Nanobody variants against a Bacteroidota ester cyclase

Target, an ester cyclase from Bacteroidota (possibly a single domain of it): MKKPLLYLLPLASILWSCGGHDPEHDKMMAEHRTMLAADSARHAGMEQMKQAAQRFYDMWMAGKTDGMEEIVGEKFMSHNPIPGITSTGIQQLKDMIALSSSTFTENKVEDMNMTADGDRVIAHYRWKAVNTGSMGEGMPATNKPIDVYSVDILRFENGKVVEHWGYLEEMKMMQQLGMMPGEDPAAKH

Starting nanobody, numbered sequentially along the chain: QVQLQESGGGLVQPGGSLRLSCAASGFTVRDYVMSWVRQAPGEGREWVSTISKGVGNTYYADSVEGRFTIARDNVKNTLYLLMDSLKSDDTAVYYCARIVFAPLAGPQRYWGQGTQVTVSS

Folding the sequences together gives this model.
Amino acid sequence: MKKPLLYLLPLASILWSCGGHDPEHDKMMAEHRTMLAADSARHAGMEQMKQAAQRFYDMWMAGKTDGMEEIVGEKFMSHNPIPGITSTGIQQLKDMIALSSSTFTENKVEDMNMTADGDRVIAHYRWKAVNTGSMGEGMPATNKPIDVYSVDILRFENGKVVEHWGYLEEMKMMQQLGMMPGEDPAAKH
Amino acid sequence: QVQLQESGGGLVQPGGSLRLSCAASGFTVRDYVMSWVRQAPGEGREWVSTISKGVGNTYYADSVEGRFTIARDNVKNTLYLLMDSLKSDDTAVYYCARIVFAPLAGPQRYWGQGTQVTVSS
């Protein structure tokens, strides 16, 4: 019983090593599998950031901040200063959302396109709303619609948003709100 | 700290001219959308003129186009409103404003204290 297995075992090991085992090939295949796994993990991480970013916008559009700590870091900061908002961290974001909800109704975010790379998400989207609240001292509500494209950059740490930069079609928005001359170009999209 | 300080207002006869200044500190005027806004007694604030950041495209309300000129001096970090052919309807407190934009919250303003322009009746 052991005699055929013992004699074949050394030969099978030698043949396996000589015929079916190439250390250079095995090393290349292991390195390739490692690169594929790292690439897959990077893509999964990017998708997770995009999902958190989408929840960020869903909360903003709903005017709801419950559970925000699941997707926003305690030391959150926006680089879009707002006169009168002196809070920091998550509270800064909560105050920004409250201002948005008090100023605009019928909020819609459309045509969302997100690109993730490294620790950042770039969100490009169309923002539609109606100005039904005051936009500051002496500036009554216009009751005019807006329709503008915006870009945000969201930086992540440990799966949570910690920094925000926002850009939008500023002059187009001012024209739509009647804050400068010209017809509202939003109807031509 | 962002500060805007208007000056150059005063009493002027119809058809006269004035130059308003807005000295800015705590930021670079070229990097922001800047506006002049006016408020007549008993009224809300009315937009007058805007200059875009960077290249400085200019925009005017219909009521002042052709008579007023917005300009900036990037060396002095100062915004100007040159007002010609003044009318009694131009009587108001004139405010300089730095416009900042917050996505999903719209345009927000830092205001100066204002300067009075009075066009004699």

All structures and outcomes here are computed predictions, and none has been measured in an experiment.

1. F101->R with P107->W, both in CDR3, ranks far lower than the starting design, which remains the baseline. In the baseline, F101 lies against target L168, E170 and M174, and P107 sits among target M135, M173, L177 and M179. The variant cannot be placed reliably, so its contacts are unknown. A charge and a bulky ring may fit these largely nonpolar sites poorly, but their effects cannot be separated.

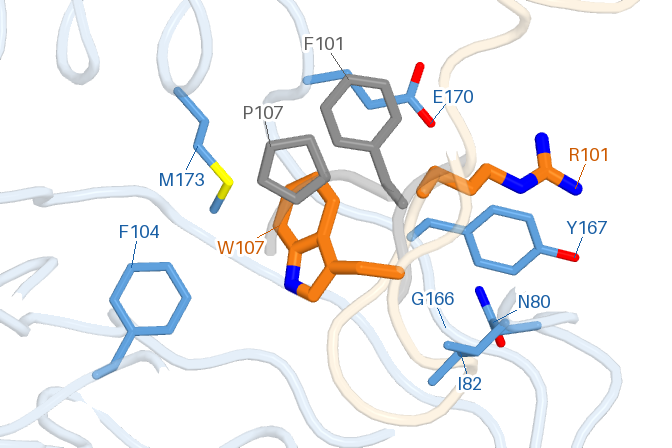
F101->R and P107->W laid onto the baseline pose, with old side chains gray, new ones orange, and target residues including F104, E170 and M173 blue. These views use one predicted model apiece and draw its polar contacts as dashes; some don't hold up in repeat predictions, and the text doesn't count them.

2. F101->R with P103->Q is a much poorer predicted binder, and neither mutation is kept. CDR3 residue P103 normally rests against target N80, H164 and G166. Again there is no dependable pose to interpret. The arginine shared with design 1 is a plausible cause, although it is not tested alone.

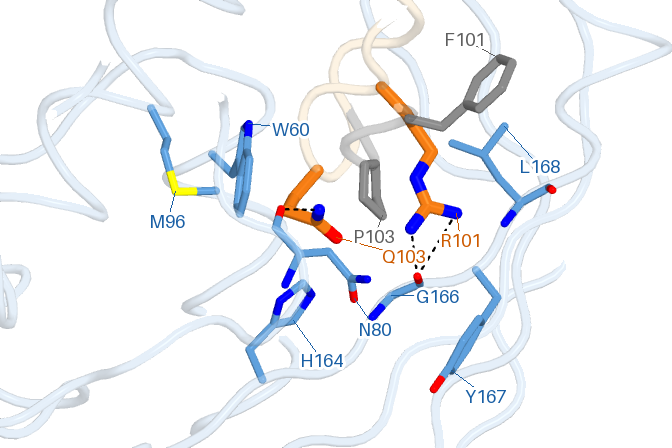
F101->R and P103->Q, shown with target N80, H164, G166 and L168.

3. With L104->I and G106->Q in CDR3, computed binding goes down and the baseline stands. L104 touches target W60 and W127 and makes a backbone hydrogen bond to S100. Isoleucine instead meets target F56, M96 and H164, and the backbone bond moves to W60. G106 only grazes the target, whereas glutamine reaches target L99, T103 and F104 and hydrogen-bonds to T103. The new contacts may come at the price of a less comfortably seated loop.

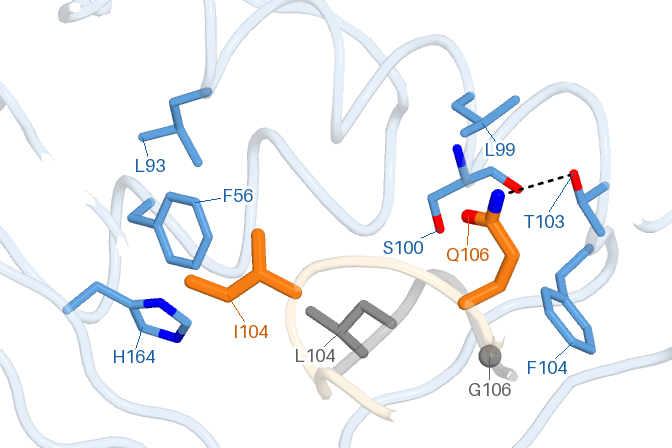
L104->I and G106->Q, shown with target F56, L99, T103, F104 and H164.

4. R109->P, late in CDR3, is predicted to bind more tightly and becomes the baseline. Arginine lies against target M139 and M179, and proline keeps only M139. Elsewhere, binder V33 gains target M174, framework W47 shifts from target M180 and P181 to M139, and framework W111 hydrogen-bonds to the target E137 backbone. Binder Y110 loses target P83. A compact, uncharged residue may let this side of the nanobody settle better against the methionines.

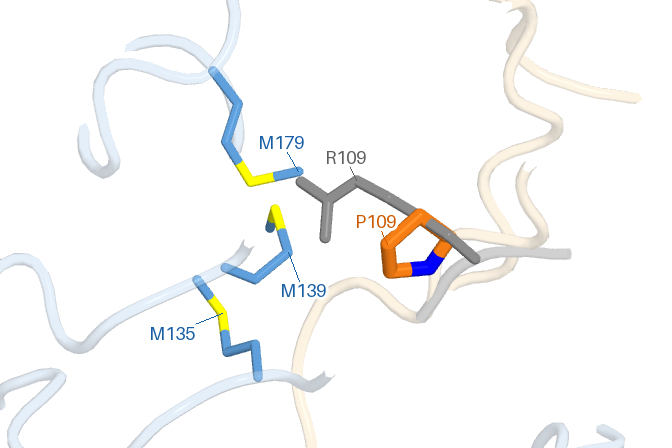
R109->P, shown with target M135, M139 and M179.

5. T50->S in CDR2 with F101->Y ranks lower, so design 4 remains the baseline. Serine contacts target M180, which threonine only brushes. Tyrosine keeps target E170 and M174, adds L168 and M173, and hydrogen-bonds to the E170 backbone. Binder A105 gains target S100, while binder P103 loses target G166. These changes are mostly gains and do not explain the drop.

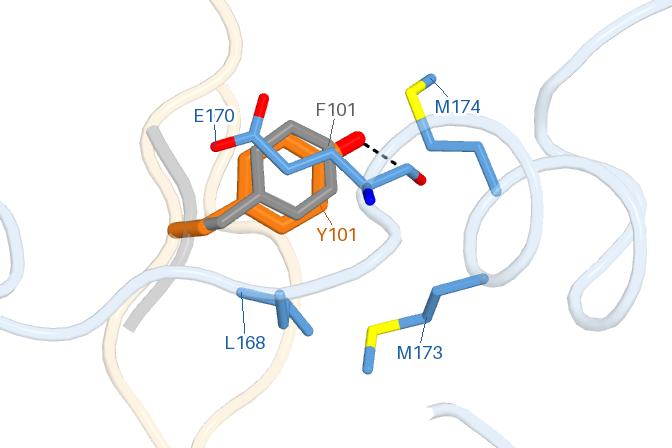
F101->Y, shown with target L168, E170, M173 and M174.

6. G106->D is predicted to bind far more weakly and is dropped. Glycine sits at the edge of contact with target F104, W127 and M173, while aspartate presses against target T103 and F104. Nearby, binder A102 loses target I82, and binder P103 trades target N80 for L168. The loop may need glycine's small size or backbone freedom, and a carboxylate in such nonpolar surroundings probably adds to the cost.

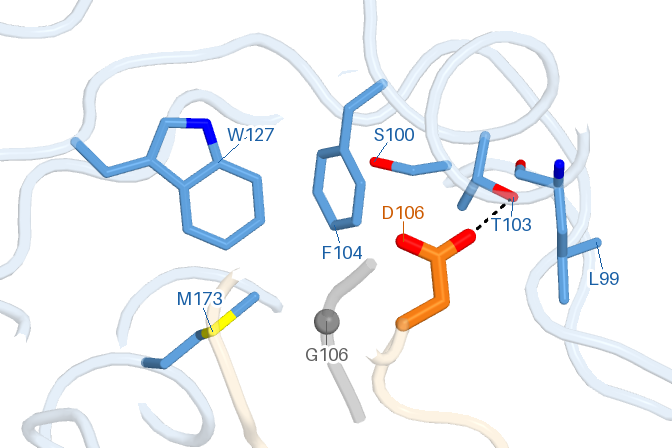
G106->D, shown with target T103, F104, W127 and M173.

7. K53->H in CDR2 leaves computed binding about the same, and the baseline keeps lysine. The salt bridge to target E170 becomes a hydrogen bond to the same residue. This suggests that a polar partner can serve here without a full positive charge.

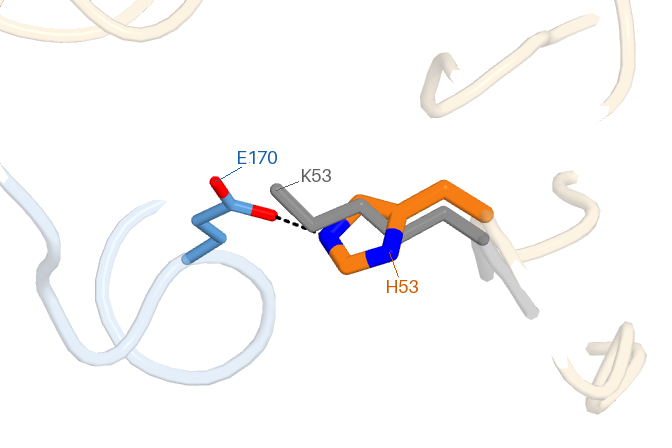
K53->H, shown with target E170.

8. P103->T with L104->Y is a better predicted binder, and both mutations enter the baseline. Proline contacts target N80, D152, H164 and G166, whereas threonine contacts M96 and H164. Tyrosine keeps leucine's contact with target W60 and its backbone bond to S100, gives up W127, and adds F56, M96 and I97. It also hydrogen-bonds to target D152. A ring with a polar tip plausibly suits a hydrophobic pocket containing an aspartate, though the gain belongs to the pair.

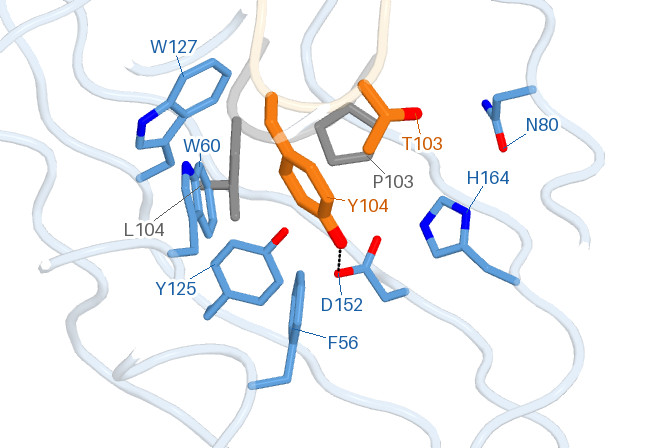
P103->T and L104->Y, shown with target F56, W60, W127, D152 and H164.

9. Y59->R in CDR2 with I99->L in CDR3 lowers computed binding, leaving design 8 as the baseline. Y59 lies against target M171 and M180. Arginine loses M171 and extends toward target E183, D184 and P185, forming a hydrogen bond to the E183 backbone and a salt bridge with D184. Leucine keeps isoleucine's contact with target M174 and adds M179, while binder P107 loses target M173. The new polar bonds may not repay the lost nonpolar contacts, but either mutation could be responsible.

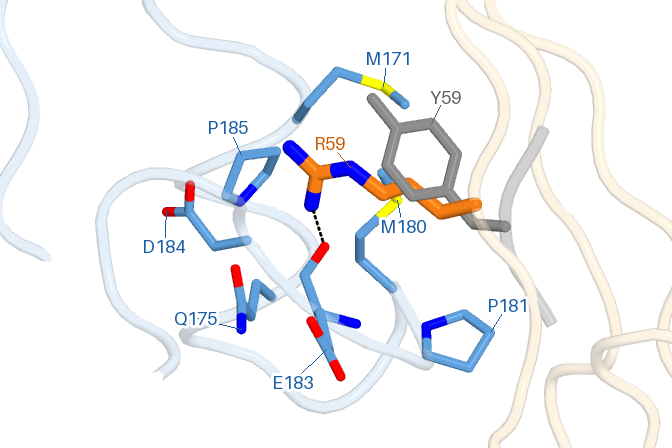
Y59->R, shown with target M171, M180, E183, D184 and P185.

10. P109->T ranks about level with the baseline, so proline stays. Threonine retains target M139 and adds a backbone-to-backbone hydrogen bond with target M135, with no evident net benefit. Since both small residues fare alike, the gain in design 4 probably owes more to replacing arginine than to proline's ring.

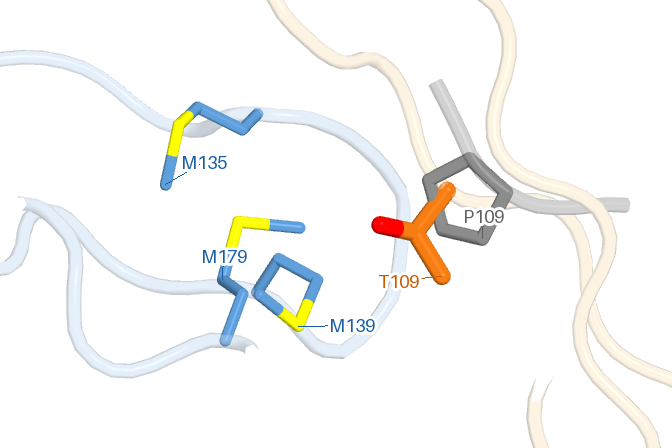
P109->T, shown with target M135, M139 and M179.

11. Y59->M with G106->W ranks far lower and is not carried forward. The nanobody takes a different pose, in which methionine has no consistent partner to replace tyrosine's contacts with target M171 and M180. Tryptophan spreads across target I82, S100, T103, F104 and M135. Together with designs 3 and 6, this suggests that the baseline pose leaves little room at binder position 106, although losing Y59 may also matter.

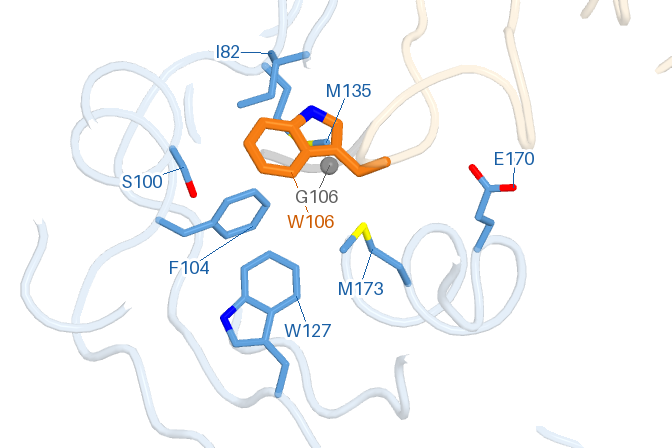
G106->W, shown with target I82, S100, F104 and M135.

12. I99->Y with P107->S is predicted to bind more weakly, and the baseline is unchanged. Tyrosine keeps target M174 and adds M179. Serine, however, only skims target M135, M173 and M179, where proline nestles closely, and it loses L177. The hydrogen bond from binder Y104 to target D152 also disappears. A small polar residue probably covers this greasy patch poorly, though its effect is not isolated.

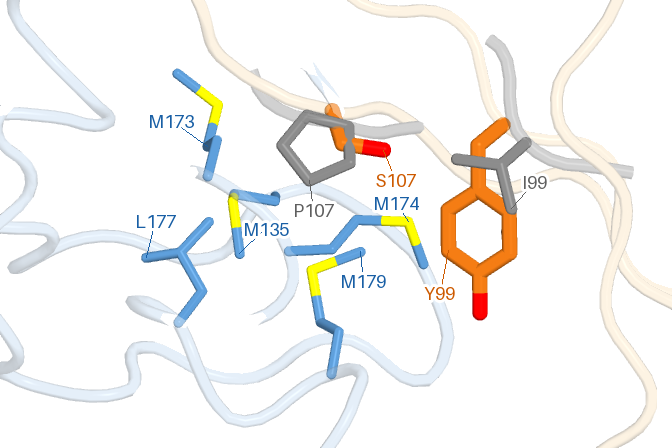
I99->Y and P107->S, shown with target M135, M173, M174, L177 and M179.

13. With Y104->L and A105->V in CDR3, computed binding goes up, and this design becomes the baseline. The restored leucine gives up tyrosine's bond to target D152, sits among Y57, W60, M61, Y125 and W127, and keeps the backbone bond to S100. Binder T103 now hydrogen-bonds to target D152 instead. Alanine touches only target L99, while valine also reaches W60, I82 and M96. The pair appears to fill more hydrophobic space while leaving the aspartate with a partner.

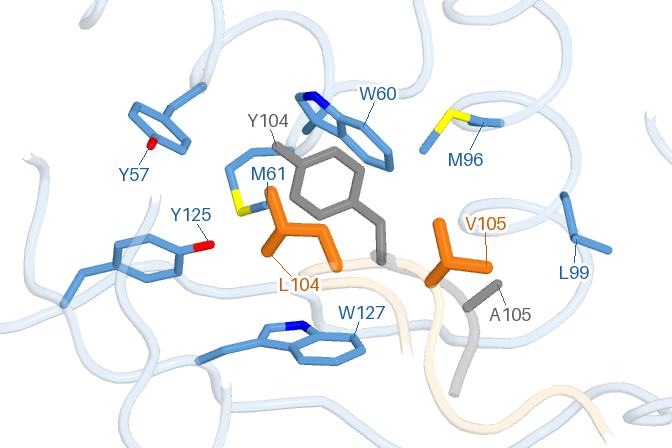
Y104->L and A105->V, shown with target Y57, W60, M61, M96, L99, Y125 and W127.

14. V33->Y in CDR1 with Y59->I gives a far poorer predicted binder, and both are dropped. Tyrosine at 33 keeps valine's contacts with target M171 and M174, adds E170 and M180, and hydrogen-bonds to the M171 backbone. Isoleucine at 59 keeps target M180 and P181 but exchanges M171 for M179. Binder W47, F101 and P107 lose target M139, L168 and M179, respectively. These scattered losses suggest that the pair disturbs the fit well beyond the mutated sites.

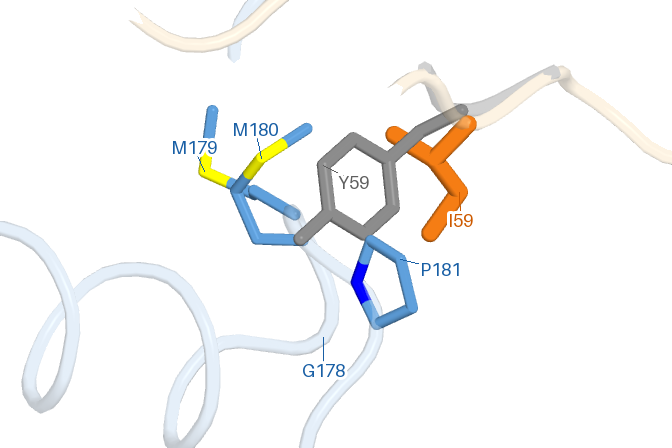
Y59->I with the baseline binder laid onto the new pose, shown with target G178, M179, M180 and P181.

15. F101->Y alone ranks lower, so phenylalanine stays. Tyrosine retains target L168, E170 and M174, adds M173, and again hydrogen-bonds to the E170 backbone. Binder I99 loses target M174, although binder T103 and W111 gain contacts. The hydroxyl may cost more to bury than its bond returns, which would also fit design 5.

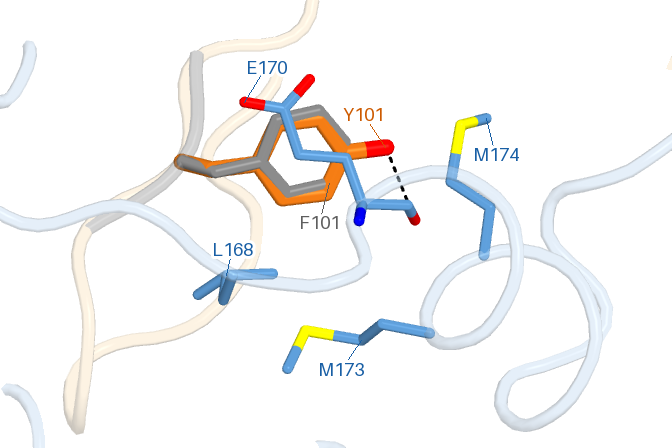
F101->Y as a single mutation, shown with target L168, E170, M173 and M174.

Design 13 is the best overall. It differs from the start by P103->T, A105->V and R109->P, ranks far higher, and has a confidently predicted interface.

Final sequence: QVQLQESGGGLVQPGGSLRLSCAASGFTVRDYVMSWVRQAPGEGREWVSTISKGVGNTYYADSVEGRFTIARDNVKNTLYLLMDSLKSDDTAVYYCARIVFATLVGPQPYWGQGTQVTVSS

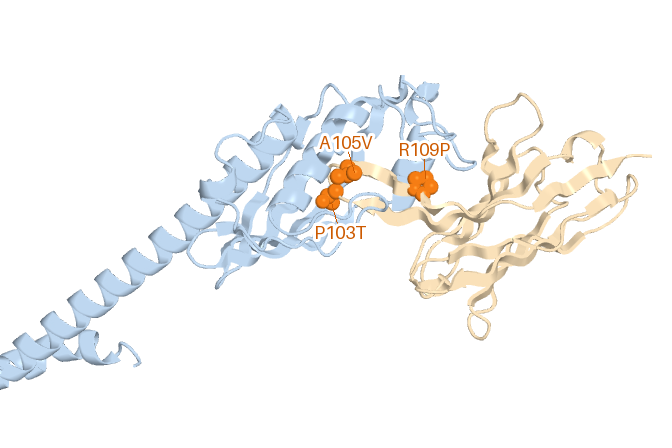
The final complex, with the target pale blue, the binder pale orange, and side chains that differ from the start as orange spheres.

The predictions favor a mostly hydrophobic CDR3 with a well-placed polar group. Binder L104 occupies the aromatic pocket around target W60 and W127, and binder V105 covers target I82, M96 and L99. Binder T103 hydrogen-bonds to target D152 and H164. Position 101 prefers phenylalanine to tyrosine, and position 106 does best as glycine.

The target's methionine-rich surface is covered in the best model by binder V33, W47, Y59, I99, P107 and W111, so nonpolar or aromatic side chains appear to suit it. Binder position 109 favors a compact neutral residue, either proline or threonine, and position 53 accepts lysine or histidine opposite target E170.

The predictions argue most directly against aspartate at binder position 106 and tyrosine at 101. Arginine at 101, glutamine or tryptophan at 106, and the tested replacements of V33, Y59, I99 and P107 also rank lower, though that evidence comes only from paired mutations. Added contacts and hydrogen bonds are a poor guide by themselves, since several designs gain them and are still predicted to bind more weakly.